# Side-chain swaps in an antibody Fv against a putative iron-regulated membrane protein

Target, from Aureimonas pseudogalii (possibly one domain of the protein): MPDIYAIAVSVTELAQPGIKPKDLIEAVRERHPAASKKQIVRGAFMAVITQVEAEPGKAARMHEAAISGVFDDSEPRSSGKGMKYNKKTPKSEK

Starting Fv: VH: EVQLVESGAEVVKPGASVKMSCKASGYTFRFNISHWIKQTPGQGLEWIGAINIYYGTTSYTQKFKVKATLTSDKSSSTAYMQLSSLTSEDSAVYFCARPLLTETRISIYWGQGTSVTVSS VL: DIVMTQSPASLTVSLGQRATISCRASKSILRYGLNALHWYQQRPGQPPKLLIYLGSKLASGVPARFNGSGSGTDFTLNIHPVEEEDAATYYCQHIAGLLATFGSGTKLEIK

The two are predicted to dock like this:
């Protein structure tokens, strides 16, 4: 199972200026087929907060992909639950 | 091994501009971000901004948006910072720093600092 | 903009004792289970060096006597036992997407 560092490295390599969120997520998933959706979002965020994004909108693109249902196409509800779930990870007490 | 070498100290007059450089040697890859940090005695560290060396995209703290201009030359893995309309408040040491994210860890490489003295 | 408040501004600690340095964010910087906070050490005459990233992870080559803890808004750097080479200024740093912000620094002196 790939760890958060490997996913973060892939995000930094694949996130060219102008890349669309859907295409970025698909490319990351192709490199890391065993990664859960949660692991992909965490790895993307790790890349952003360890290297300072010098391209506007990268963090927003990954966040929007996380709430759009890219993680689970069987969940057609509003993306609000997915966003809430990501903010309240089981190990987090904040 | 990665080494960041900054250009030498500058003594300049008020109102002038100065351009400093930060060159990586021994290791270069496209996802390197070059940060710039100002340090004055008693003021600690101030983040100025960052540049993606390969794409040329930039980000600045609001305070430095007019004062600083970041550019790069990806073929030589060099980042540049130009400071304009210098005043005595710009006298400081300016560091460049580049994070390196690998599949196992995060490292930060720092240059030795460029001293800028604005003297009337 | 998130304000990073670091305290104390300076402290003096006896060799072998514990140094405790605090950093507080004006709002939570925890997202997706990750704290966007890093700690740096700067010895006199040297550039800063990364000590701890993501609130609690030790950087490569950093001894285990350095410990980062806290989450959300309140973060602590502990050094125990304090060694002579730890005389330095310590900075916390928040990184958010497009911006980074340093705390004001804490100067540690060893007596």
């Amino acid at each position: 199972m790939p760890d958060i560092y490997a996913i973060a490295v892939s995000v930094t390599e694949l996130a060219q200026p102008g890349i669309k969120p859907k295409d970025l997520i698909e490319a990351v998933r192709e490199r890391h087929p065993a990664a859960s959706k949660k692991q992909i979002v965490r790895g993307a965020f790790m890349a952003v907060i360890t290297q300072v994004e010098a391209e506007p909108g990268k963090a927003a693109r990954m966040h929007e992909a996380a709430i759009s249902g890219v993680f689970d196409d069987s969940e057609p509800r509003s993306s609000g639950k997915g966003m809430k779930y990501n903010k309240k990870t089981p190990k987090s007490e904040k | 091994e990665v080494q960041l070498v900054e250009s030498g100290a500058e003594v300049v007059k008020p109102g002038a501009s100065v351009k400093m450089s930060c060159k990586a040697s021994g290791y270069t890859f496209r996802f390197n971000i070059s940060h710039w940090i100002k340090q004055t005695p008693g003021q600690g560290l101030e983040w100025i901004g960052a540049i993606n060396i390969y794409y040329g995209t930039t980000s600045y703290t609001q305070k430095f948006k007019v004062k600083a201009t970041l550019t790069s030359d990806k073929s030589s893995s060099t980042a540049y910072m130009q400071l304009s309309s210098l005043t005595s408040e710009d006298s400081a040491v300016y560091f460049c720093a580049r994070p390196l994210l690998t599949e196992t860890r995060i490292s930060i490489y720092w240059g030795q600092g460029t001293s800028v003295t604005v003297s009337s | 903009d998130i304000v990073m408040t670091q305290s104390p501004a300076s402290l003096t600690v006896s060799l072998g004792q514990r140094a405790t340095i605090s950093c507080r964010a004006s709002k939570s910087i925890l997202r997706y289970g990750l704290n966007a906070l890093h700690w740096y050490q700067q010895r006199p005459g040297q550039p800063p060096k990364l000590l701890i990233y993501l609130g609690s992870k030790l950087a490569s080559g950093v001894p285990a006597r350095f410990n980062g803890s806290g989450s959300g808004t309140d973060f602590t750097l502990n050094i125990h036992p304090v060694e002579e080479e730890d005389a330095a200024t310590y900075y916390c740093q928040h990184i958010a997407g497009l911006l980074a912000t340093f705390g004001s620094g804490t100067k540690l002196e060893i007596k």

The site spans a helical face bearing F45, M46 and I49, the adjoining Q51–E55 loop, and residues near the N-terminus such as Y5 and V9. H: and L: mark the binder's heavy and light chains, each numbered sequentially, and unprefixed residues are the target's. Every structure and binding outcome here is computed, not measured. Each variant is compared with the parent, the best design up to that point.

## H:T102->V and L:L54->F

H:T102 grazes Y5 and V9, while L:L54 in CDR-L2 rests against M46 and I49. All told, this variant is predicted to bind more weakly, and the parent stays. No reliable pose emerges. A rigid ring may fit the helix less well than leucine, though the heavy-chain swap could also be responsible.

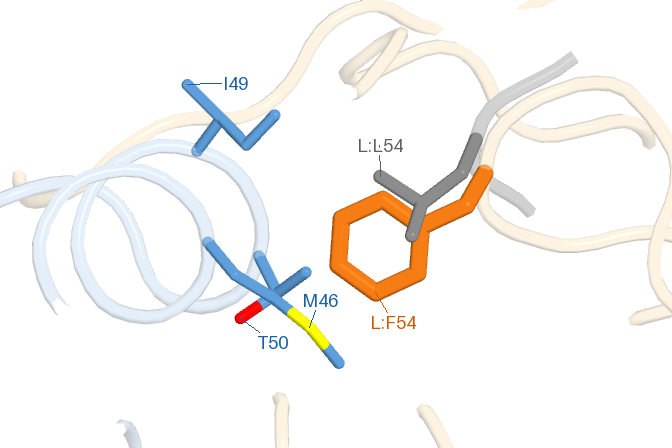
L:L54->F overlaid on the parent's pose near M46, I49 and T50, with the old side chain gray, the new one orange and target residues blue. In every panel, a dashed line is a polar contact in that particular model; some don't hold up in repeat predictions, and the text doesn't count them.

## H:L101->H and H:T104->Y

In CDR-H3, H:L101 contacts A8, V9 and Q51, and H:T104 brushes Y5. On the matter of these swaps, predicted binding suffers, so neither is kept. The placement is uncertain, but polar histidine may be a poor match for the small nonpolar side chains around H:L101.

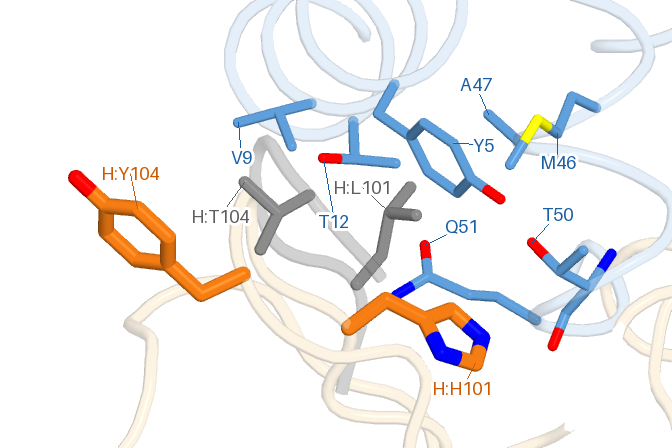
H:L101->H and H:T104->Y overlaid on the parent's pose near Y5, V9, T50 and Q51.

## L:Y53->Q and L:K57->Y

Framework residue L:Y53 lies against Y5 and hydrogen-bonds to it, while L:K57 only skims it. In summary, predicted binding stays about level, and the parent is retained. L:Q53 keeps a hydrogen bond to Y5, and L:Y57 lightly touches Y5 and R42. The pose shifts, gaining an H:R30–E53 salt bridge but losing the contacts of H:H35 and H:W47 with V52. These changes may offset each other.

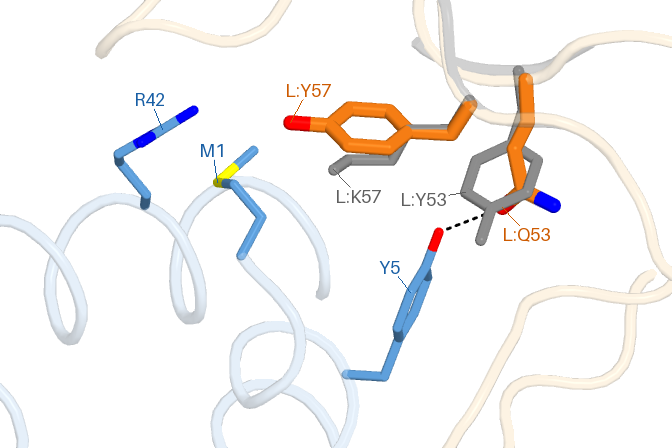
L:Y53->Q and L:K57->Y near Y5 and R42, with the parent overlaid on the new pose.

## L:R31->S and L:L54->K

L:R31 leans on F45, and L:L54 covers M46 and I49. Upon these swaps, the complex is predicted to form far less readily, and both are dropped. The model cannot settle on a pose. Serine probably gives up coverage of F45, while lysine brings a charge to a hydrophobic patch.

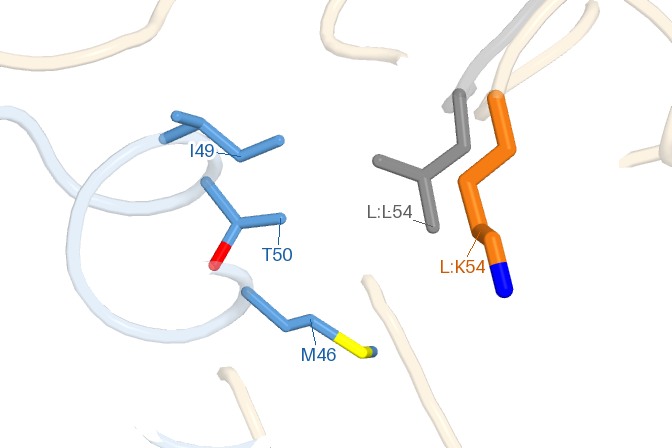
L:L54->K overlaid on the parent's pose near M46, I49 and T50.

## H:T104->P and L:I95->P

H:T104 brushes Y5, and L:I95 in CDR-L3 contacts I49 and V52. Predicted affinity after these swaps stands above the parent's, making this variant the new parent. The H:P104 backbone hydrogen-bonds to Y5, and L:P95 meets I49 and Q51. V52 trades H:H35 and H:W47 for H:I33 and H:P99, while H:H35 reaches Q51. Proline restricts the backbone and may hold either loop in a favorable shape, but the two contributions cannot be separated.

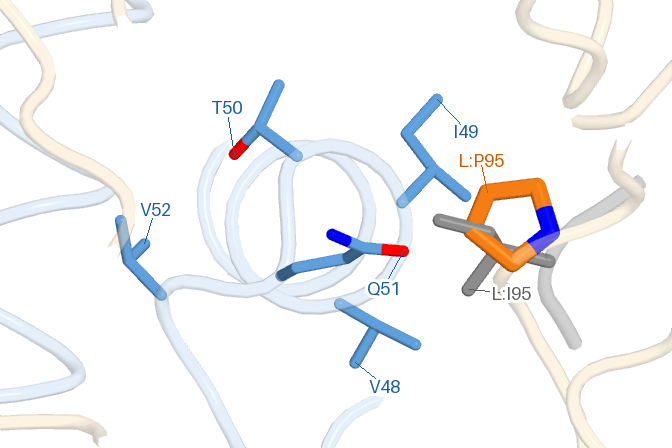
L:I95->P beside V48, I49, T50, Q51 and V52.

## H:Y55->E and L:P95->L

H:Y55 in CDR-H2 lies along Q16 and P17 and hydrogen-bonds to the E13 backbone. L:P95 sits against I49 and Q51. All told, this variant is expected to bind far more weakly and is discarded. Its pose is unresolved. Glutamate removes a ring from P17 and may repel E13, while leucine would loosen CDR-L3.

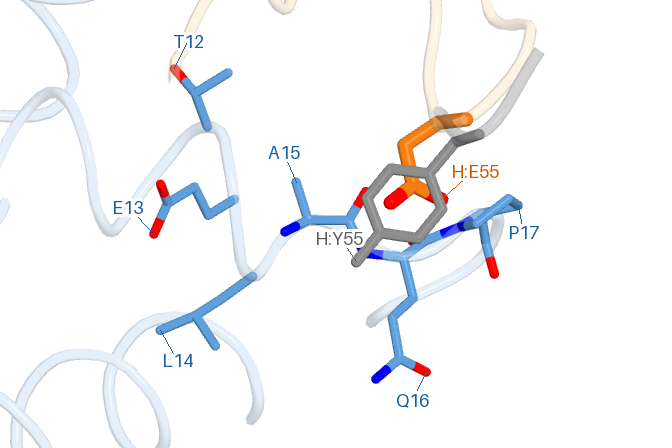
H:Y55->E overlaid on the parent's pose near E13, Q16 and P17.

## H:L101->W and H:R105->L

H:L101 now nestles among Y5, A8, V9, T50 and V52, whereas H:R105 hardly reaches Y5. Predicted binding suffers badly with this pair, and the parent stands. No trustworthy complex appears. Tryptophan may be too large here. Together with the histidine variant, this suggests the recess suits leucine better than a ring, though neither swap is tested alone.

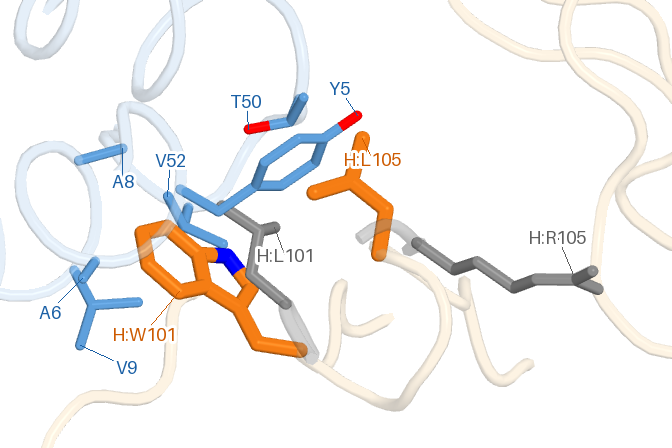
H:L101->W and H:R105->L overlaid on the parent's pose near Y5, A8, V9 and V52.

## H:S59->Y and L:A96->M

Both old residues are small, with H:S59 just reaching P56 and L:A96 just reaching V48. In summary, predicted binding moves upward, and both swaps carry forward. H:Y59 contacts A54 and K87, and L:M96 spreads over F45 and V48. The L:G97 backbone gains hydrogen bonds to Q51 and the V48 backbone, while L:Q93 loses its bond to Q51. The larger side chains plausibly fill vacant space.

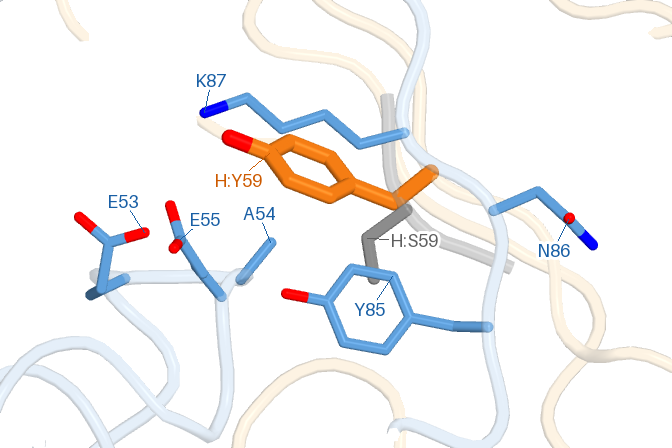
H:S59->Y near A54, E55 and K87, with the parent overlaid on the new pose.

## H:I33->V and L:L98->I

H:I33 lightly touches Q51, V52 and A54. L:L98 contacts Y85 and shares a backbone-to-backbone hydrogen bond with A54. Upon these swaps, the modelled complex forms more readily, and this variant becomes the parent. H:V33 keeps the same light contacts. L:I98 retains the bond and rests on A54 and P56, and H:H35 also gains A54. Together the swaps seem to seat the target loop more snugly.

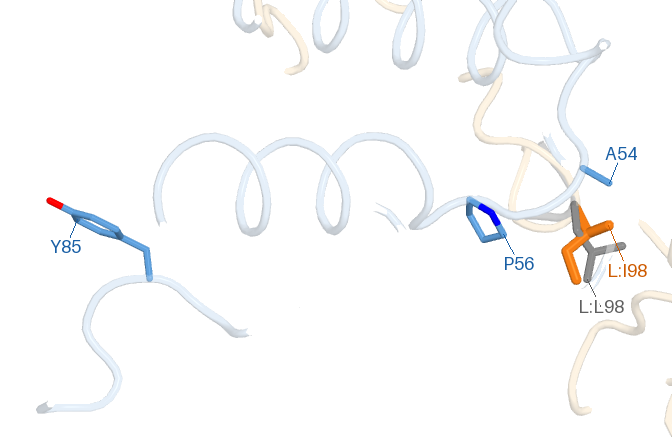
L:L98->I beside A54, P56 and Y85.

## H:T57->A and L:L54->W

H:T57 grazes P17, and L:L54 still covers M46 and I49. Predicted affinity after these swaps stands far below the parent's, so neither is adopted. H:A57 has no consistent contact, while L:W54 extends to Y5 and T50. However, the H:H35–A54 and L:L34–I4 contacts disappear, as does the L:G97–Q51 hydrogen bond. The indole may enlarge its own footprint at the expense of the wider fit.

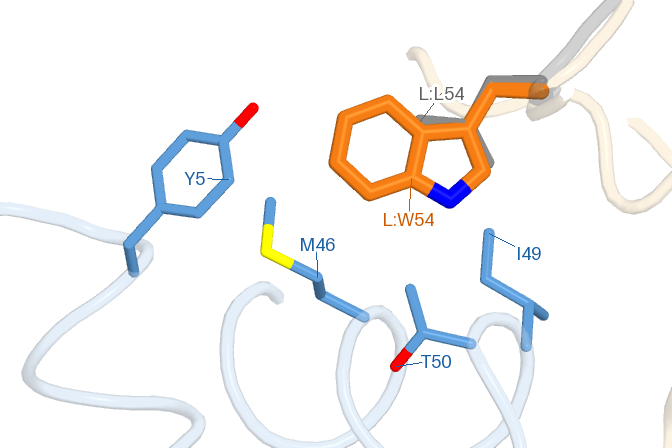
L:L54->W near Y5, M46, I49 and T50, with the parent overlaid on the new pose.

## H:Y59->I and L:Y53->K

H:Y59 now lies over A54 and E55, and L:Y53 only skims Y5. All told, this variant is predicted to bind much more weakly and is set aside. The pose shifts, with H:I59 meeting P56 and L:K53 making no lasting contact. The L:I98–A54 and H:P104–Y5 hydrogen bonds are lost. Isoleucine may not support the target loop as a flat ring does, though the lysine could share the blame.

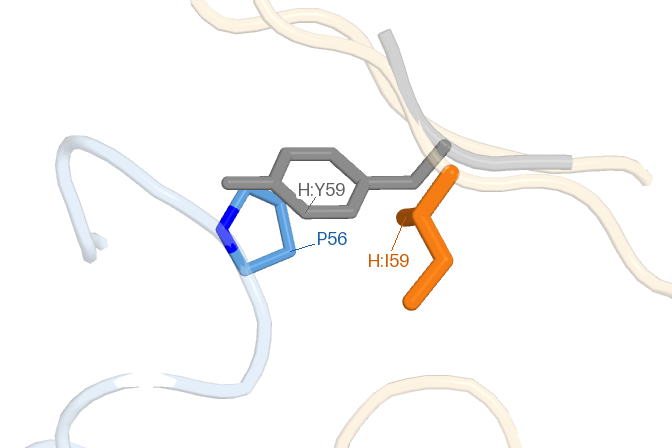
H:Y59->I near P56, with the parent overlaid on the new pose.

## L:L34->K and L:P95->V

L:L34 in CDR-L1 is surrounded by I4, R42, F45, M46 and I49, and L:P95 contacts I49 and Q51. On the matter of this pair, computed binding suffers sharply, leaving the parent in place. No dependable pose is found. Burying lysine among hydrophobic residues and beside R42 is probably costly, and valine lacks proline's backbone restraint.

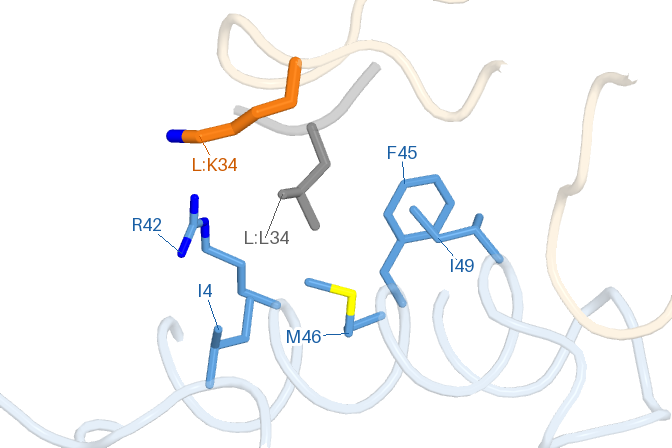
L:L34->K overlaid on the parent's pose near I4, R42, F45, M46 and I49.

## H:P99->A and L:G33->V

H:P99 sits against Q51 and V52, and L:G33 brushes R42. In summary, predicted binding moves steeply downward, and the swaps are dropped. The binder's position is uncertain. Either swap could reshape a loop, since alanine frees the base of CDR-H3 and valine disfavors backbone angles open to glycine.

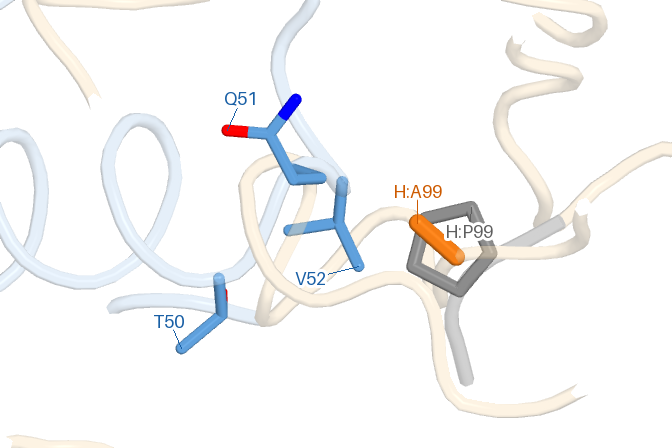
H:P99->A overlaid on the parent's pose near T50, Q51 and V52.

## H:Y59->R and L:Y32->F

H:Y59 covers A54 and E55. L:Y32 contacts V41, R42, F45 and H63, and its backbone hydrogen-bonds to R42. Upon these swaps, the complex is expected to form less readily, so the parent stays. L:F32 preserves those interactions, and H:R59 forms a salt bridge with E55. However, the L:G97–Q51 bond and the L:I98 side-chain contact with A54 are lost. The ion pair may not compensate for the missing ring, although removing the L:Y32 hydroxyl could also matter.

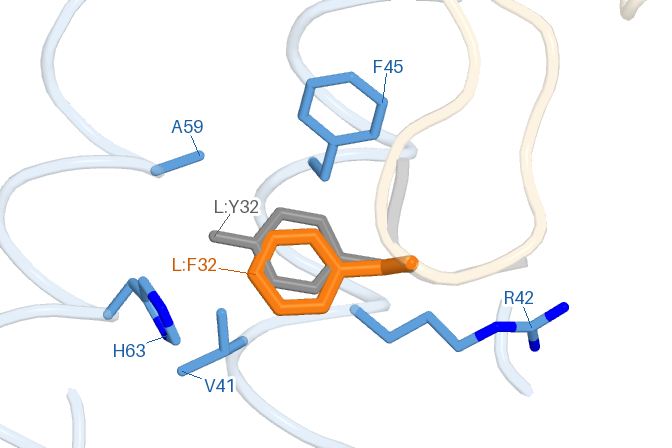
L:Y32->F beside V41, R42, F45, A59 and H63.

## L:M96->L and L:I98->V

L:M96 contacts F45 and V48. L:I98 rests on A54 and P56 and hydrogen-bonds to the A54 backbone. Predicted affinity after these swaps stands about level with the parent's, and the parent is kept. L:L96 exchanges F45 for P56, while L:V98 preserves isoleucine's interactions. Both positions appear to tolerate similar nonpolar side chains.

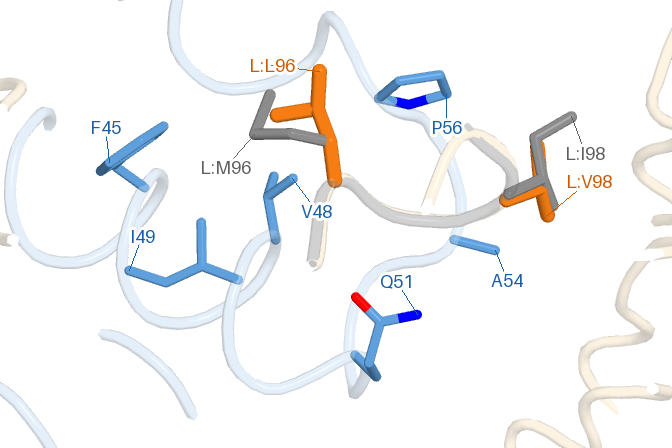
L:M96->L and L:I98->V near F45, V48, A54 and P56.

## H:R30->Q and H:Y59->R

H:R30 forms a salt bridge with E13, and H:Y59 covers A54 and E55. All told, this variant is predicted to bind far more weakly and is not kept. The pose shifts, H:Q30 only grazes E13, and H:R59 meets P56 without bridging to E55. The L:G97–Q51 and L:I98–A54 hydrogen bonds vanish. The drop exceeds that of the other H:Y59->R variant, suggesting that the E13 salt bridge helps anchor the binder.

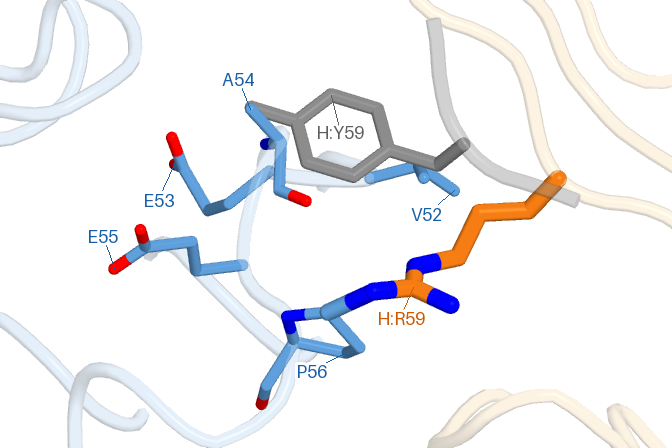
H:Y59->R near A54, E55 and P56, with V52 and E53 also drawn.

## The resulting design

The best design carries H:I33->V, H:S59->Y, H:T104->P, L:I95->P, L:A96->M and L:L98->I. It is predicted to bind far better than the starting Fv, with a confidently modelled interface.

Final Fv: VH: EVQLVESGAEVVKPGASVKMSCKASGYTFRFNVSHWIKQTPGQGLEWIGAINIYYGTTYYTQKFKVKATLTSDKSSSTAYMQLSSLTSEDSAVYFCARPLLTEPRISIYWGQGTSVTVSS VL: DIVMTQSPASLTVSLGQRATISCRASKSILRYGLNALHWYQQRPGQPPKLLIYLGSKLASGVPARFNGSGSGTDFTLNIHPVEEEDAATYYCQHPMGILATFGSGTKLEIK

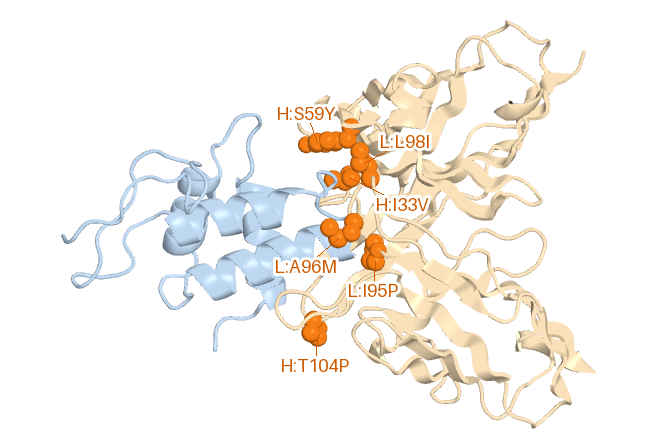
The whole final complex, with the target pale blue, the binder pale orange and side chains that differ from the start as orange spheres.

## What this target wants

On the helical face around F45, M46 and I49, the predictions favor nonpolar coverage: leucines at L:34 and L:54, an aromatic ring at L:32, and methionine or leucine at L:96. Near Y5 and V9, they favor leucine at H:101 and proline at H:104.

The Q51–P56 loop is held by backbone hydrogen bonds from L:G97 and L:I98, supported by H:H35, prolines at H:99 and L:95, tyrosine at H:59, and isoleucine or valine at L:98. At the edge, the models favor H:R30 opposite E13 and H:Y55 against Q16 and P17.

Because every swap is tested with a partner, these single-position preferences are inferences. The predictions argue against lysine on the hydrophobic face, rings at L:54 or H:101, an acid near E13, and replacing H:Y59, H:P99 or L:P95. They also disfavor gaining a local contact at the cost of the hydrogen bonds to Q51 and A54.